# Varying a nanobody against a Thermoproteus exosome subunit

On this exosome subunit from Thermoproteus, the nanobody covers a patch where a helix lies beside a β-strand, along with the loop that joins them. Hydrophobic side chains run between helix and strand, bordered by acidic and basic ones.

Target sequence: MRCVAEISVLVHATEDLDKVVESLRQFFGDLPYVIQKLEGHYGNPIYLITALQPDCARLLERLCPAVSKAQQEGEWFVRLDKQKLVRGEVALSNSDDVVRIRIKGGRCGG

Starting nanobody: EVQLVESGGGVVQPGRSLRLSCAASGFTFSDYFMHWVRQAPGKGLEWIGNILYKGSTFYNPSLKSLVTISRDDSTNTLYLQMNSLRAEDTAIYYCARSDGGKFVYSTEGLDSWGKGTLVTVSS

All structures and binding outcomes here are predictions, with no experiment behind them. Residues are numbered sequentially along each chain, without an antibody numbering scheme.

At the start, the binder's CDR2 loop follows the target helix from Leu17 to Arg25. Phe33 of CDR1 touches target Leu17 and Ile35, while CDR3 lies along the target's Leu31 to Ile35 stretch. Each mutant is made from, and compared with, the best design so far, called the parent sequence.

## CDR2 and the target helix

Tyr53Leu is predicted to improve binding greatly, and it becomes the parent sequence. The binder's tyrosine rests against target Leu17 and Tyr47 and hydrogen-bonds to the latter. Leucine gives up Tyr47 but keeps the Leu17 contact and the backbone hydrogen bond to target Asp18. A smaller aliphatic group may sit more comfortably here, though the contacts alone do not explain the gain.

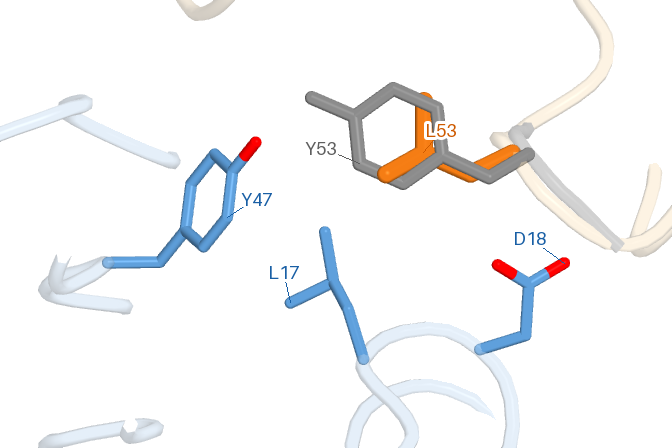
Tyr53Leu, with the old side chain in gray, the new one in orange, and target Leu17, Asp18 and Tyr47 in blue. Each close-up shows one of several predicted models, with close polar atoms joined by dashes; some don't hold up in repeat predictions, and the text doesn't count them.

Next door, Leu52Asn makes the nanobody far less likely to bind, by the model. Leucine lies against target Val21, whereas the mutant cannot be placed on the target with confidence. Asparagine is similar in size, so the likely problem is a polar amide facing a hydrophobic surface. Leu52 stays.

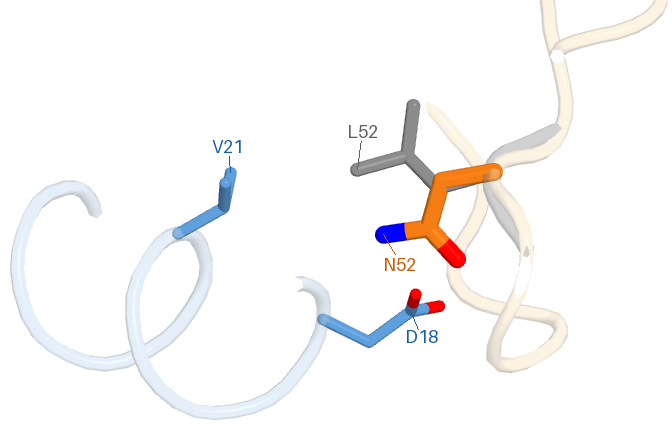
Leu52Asn laid onto the parent's pose, with target Asp18 and Val21.

Ser56Arg is predicted to impair binding severely and is set aside. The binder's serine nestles against target Asp18 and Glu22, hydrogen-bonding to both. Arginine might seem a natural partner for these acids, yet no reliable complex emerges. Its long, charged side chain may be unable to reproduce the close fit of a hydroxyl.

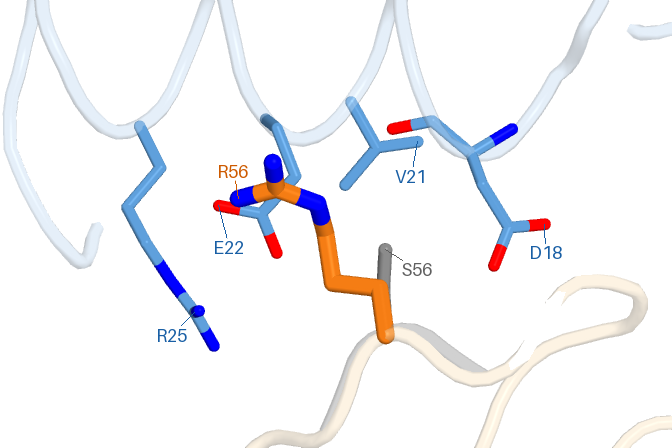
Ser56Arg overlaid on the parent's pose beside target Asp18, Val21, Glu22 and Arg25.

With Phe58Asp, the model finds binding much less likely. The phenyl ring spans target Val21, Arg25 and Tyr33. Aspartate reaches only Arg25, forming a salt bridge, and binder Thr57 loses its backbone hydrogen bond to that arginine. The charge pair apparently cannot replace broad nonpolar contact, so the parent keeps Phe58.

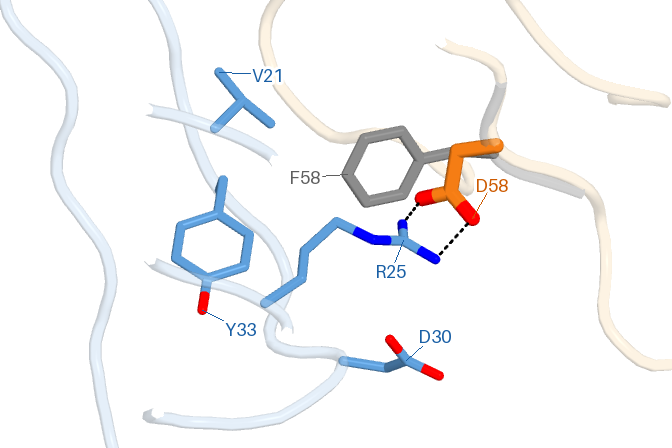
Phe58Asp among target Val21, Arg25, Asp30 and Tyr33.

The Lys54Gly mutation is predicted to impair binding sharply and is not kept. The backbone hydrogen bond to target Asp18 survives, but lysine's packing against that residue disappears, and binder Lys102 loses touch with target Val34. Glycine removes a positive charge beside an acid and may also loosen the loop.

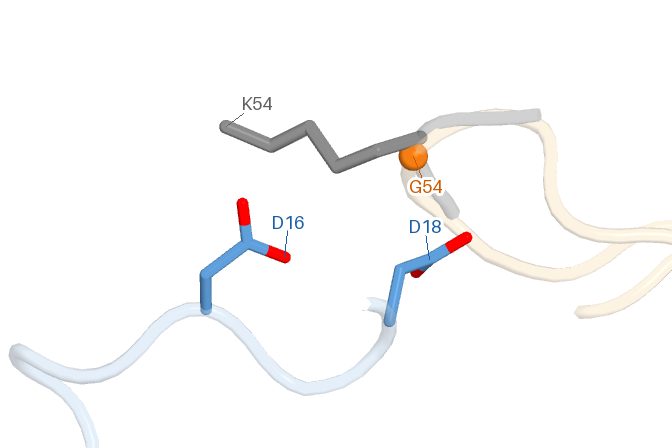
Lys54Gly next to target Asp16 and Asp18.

Leu52Ile leaves the nanobody much less likely to bind in the model. Isoleucine still meets target Val21 and now touches Asp18 too, but the binder shifts on the target. Branching closer to the backbone may force that move. Together with the asparagine mutant, this suggests that both shape and hydrophobicity matter, and leucine remains.

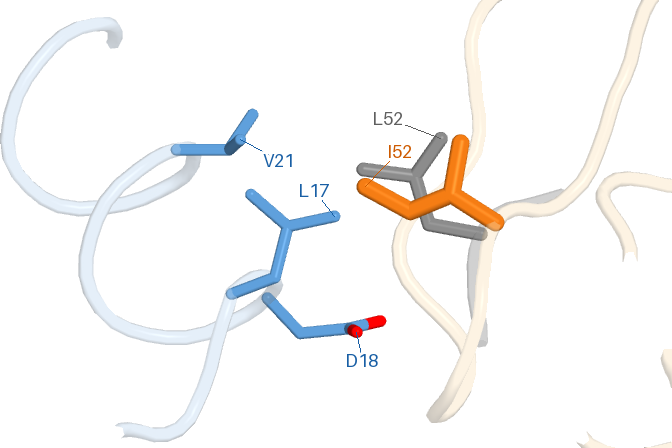
Leu52Ile with target Leu17, Asp18 and Val21.

For Lys54Asn, the prediction is strongly impaired binding. Lysine lies along target Asp18, while the mutant has no dependable placement from which to read contacts. A short, neutral amide plausibly lacks the reach and charge that suit this acidic spot. The parent sequence is unchanged.

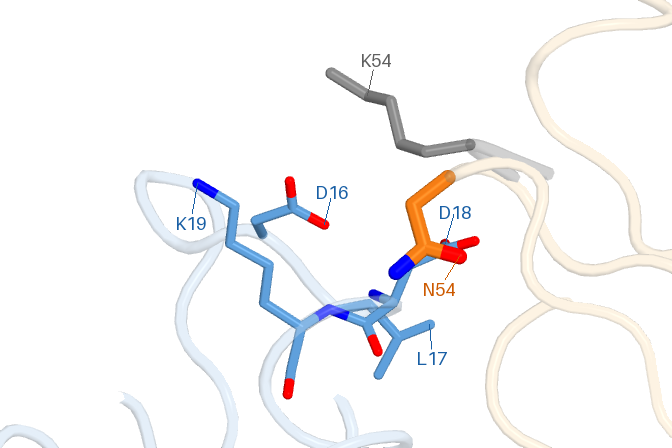
Lys54Asn superimposed on the parent's pose near target Asp16, Leu17, Asp18 and Lys19.

Ser56Tyr is predicted to leave binding about the same. Tyrosine keeps the backbone hydrogen bond to target Asp18 but loses serine's side-chain bonds to Asp18 and Glu22. It still touches both acids, extends over Val21 and Arg25, and hydrogen-bonds to the arginine. The gains and losses seem to cancel, and serine stays.

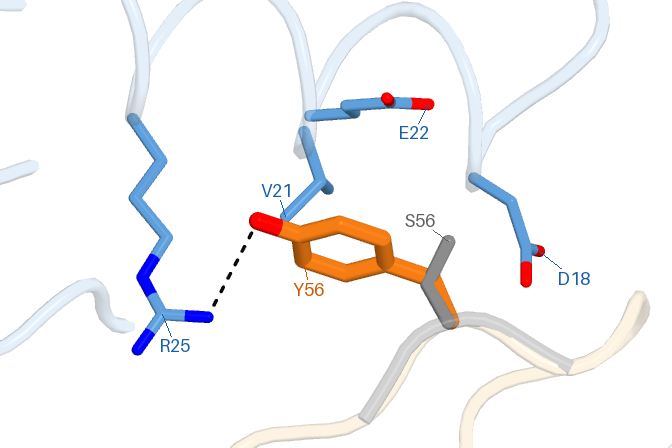
Ser56Tyr alongside target Asp18, Val21, Glu22 and Arg25.

## CDR1, CDR3 and the target strand

In CDR1, Phe33Leu is predicted to impair binding greatly. The binder's phenylalanine bridges target Leu17 on the helix and Ile35 on the strand, and with leucine the model finds no convincing arrangement. Hydrophobicity alone seems insufficient, perhaps because spanning the gap takes a broad ring. Phe33 is retained.

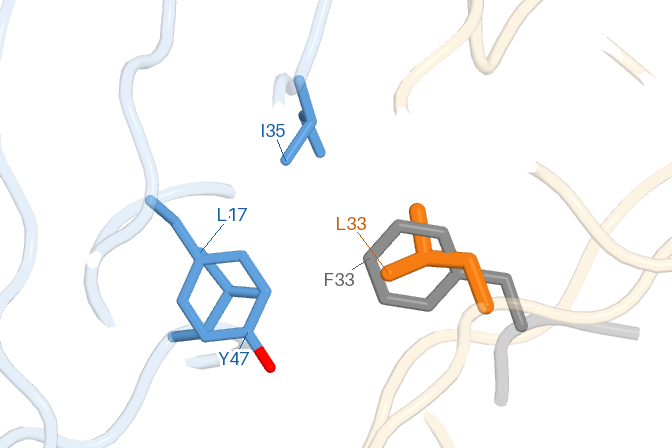
Phe33Leu laid onto the parent's pose, with target Leu17, Ile35 and Tyr47.

The CDR3 mutant Lys102Ile is less likely to bind, by the model, and is dropped. Lysine leans on target Val34, whereas isoleucine instead makes a main-chain hydrogen bond with the backbone of target Ile35. That exchange does not obviously account for the decline.

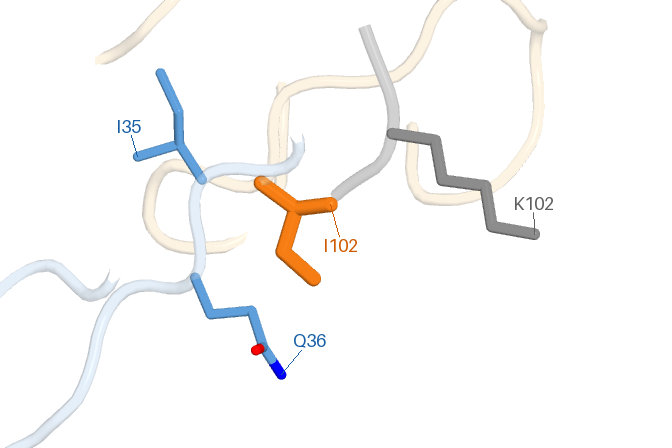
Lys102Ile near target Ile35 and Gln36, with the parent laid onto the mutant's pose.

Val104Gly is expected to impair binding heavily. The binder's valine sits against Pro32 in the target's loop, while glycine holds no consistent contact. Losing this small hydrophobic anchor, and perhaps making CDR3 more flexible, would explain the result. Valine stays.

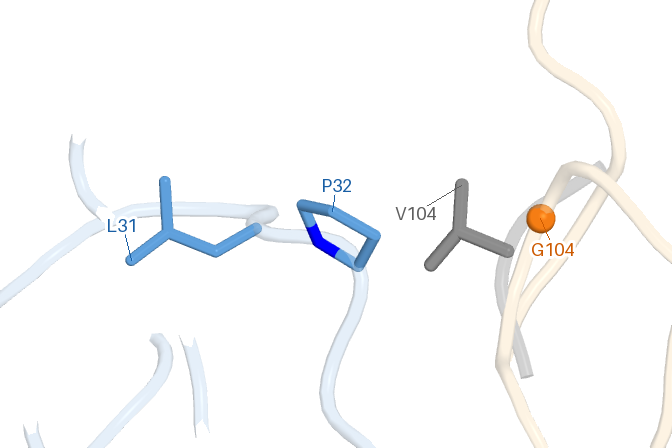
Val104Gly beside target Leu31 and Pro32.

## CDR2 and the charged side of the helix

Back in CDR2, Lys54Ser makes binding far less likely in the model and is discarded. Lysine's contact with target Asp18 gives way to a complex too uncertain to interpret. Glycine, asparagine and serine are all shorter than lysine and uncharged, so these mutants cannot tell us whether length or charge matters more.

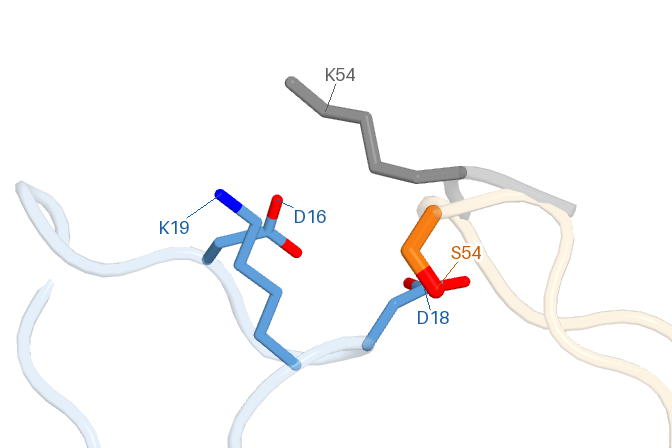
Lys54Ser overlaid on the parent's pose, with target Asp16, Asp18 and Lys19.

Phe58Tyr is predicted to impair binding severely. Phenylalanine fits against target Val21, Arg25 and Tyr33, yet adding just a hydroxyl leaves the model unsure where the binder sits. The site may lack room or a suitable partner for that group. As with aspartate, a more polar residue fares poorly, and Phe58 remains.

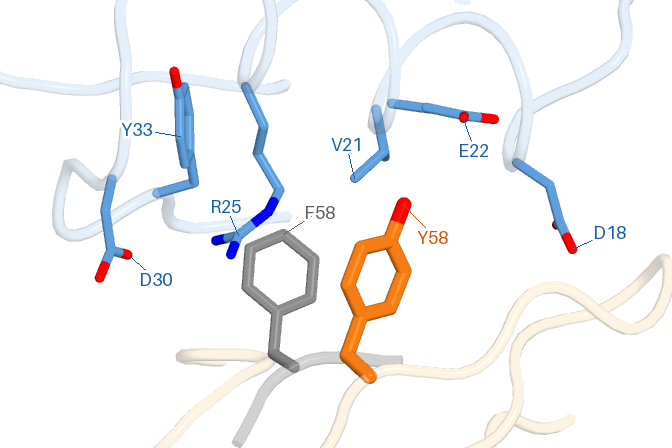
Phe58Tyr with target residues including Val21, Arg25, Asp30 and Tyr33.

## Along the strand and across the helix

Gly101Ile, in CDR3, is predicted to improve binding and joins Tyr53Leu in the parent sequence. Glycine already makes a backbone-to-backbone hydrogen bond with target Ile35. Isoleucine preserves it and adds side-chain packing on the same residue, a likely source of the gain. Elsewhere, binder Leu53 picks up target Tyr47, and binder Lys102 releases target Val34.

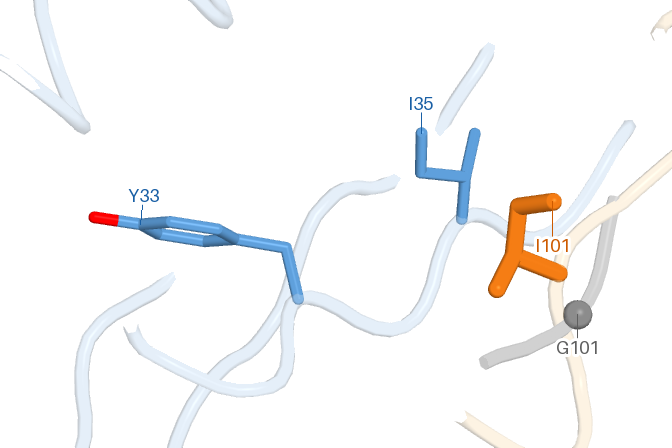
Gly101Ile next to target Tyr33 and Ile35.

On this parent, the CDR2 mutant Ser56His is much less likely to bind, by the model, and is not kept. Histidine retains the backbone bond to target Asp18 and trades serine's side-chain bonds to Asp18 and Glu22 for a hydrogen bond and packing with Arg25. Tyrosine makes a similar trade but also reaches target Val21, which may be why it breaks even and histidine does not.

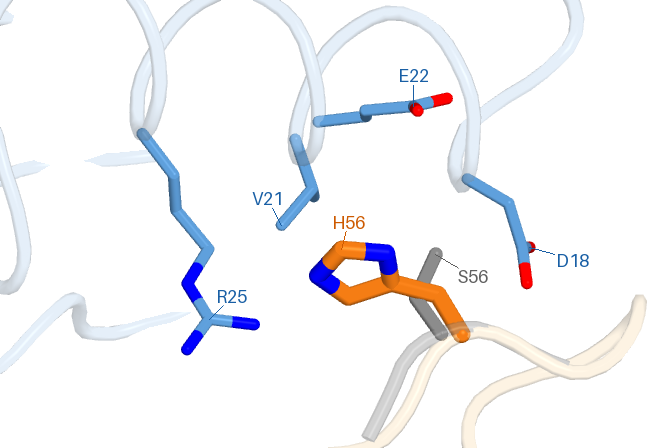
Ser56His among target Asp18, Val21, Glu22 and Arg25.

Asp99Gln, in CDR3, makes little difference to predicted binding. Both side chains rest against target Lys37, suggesting that the negative charge is dispensable here. The parent sequence keeps aspartate.

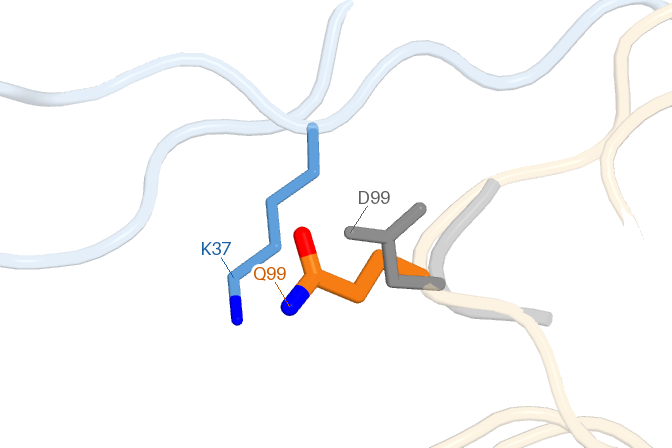
Asp99Gln beside target Lys37.

## The interface as a whole

The best design overall is Tyr53Leu/Gly101Ile. By the model, it is far more likely to bind than the starting nanobody, although confidence in its interface is only moderate.

Final nanobody: EVQLVESGGGVVQPGRSLRLSCAASGFTFSDYFMHWVRQAPGKGLEWIGNILLKGSTFYNPSLKSLVTISRDDSTNTLYLQMNSLRAEDTAIYYCARSDGIKFVYSTEGLDSWGKGTLVTVSS

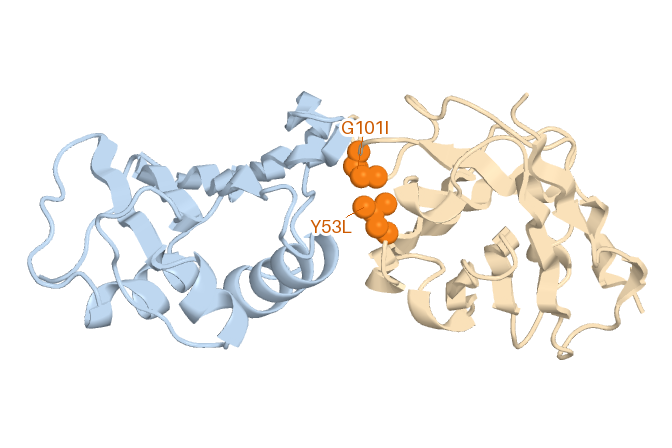
The final complex, with the target in pale blue, the binder in pale orange, and the Tyr53Leu/Gly101Ile side chains as orange spheres.

The predictions favor closely fitted hydrophobic side chains over the target's Leu17, Val21, Tyr33 and Ile35. On the binder, that means phenylalanine at 33 and 58, leucine at 52 and 53, and isoleucine at 101, where packing accompanies a backbone hydrogen bond to the strand. Valine at 104 extends this cover to target Pro32.

Around the target's acidic Asp18 and Glu22, the model favors a CDR2 that hydrogen-bonds through its backbone to Asp18, with a long, positive lysine at 54 and a small serine hydroxyl at 56. Tyrosine is tolerated at binder position 56, as is glutamine at 99.

The binder changes to avoid, on these predictions, are added polarity at 52 or 58, β-branching at 52, a smaller side chain at 33 or 104, short neutral residues at 54, arginine or histidine at 56, and isoleucine in place of Lys102.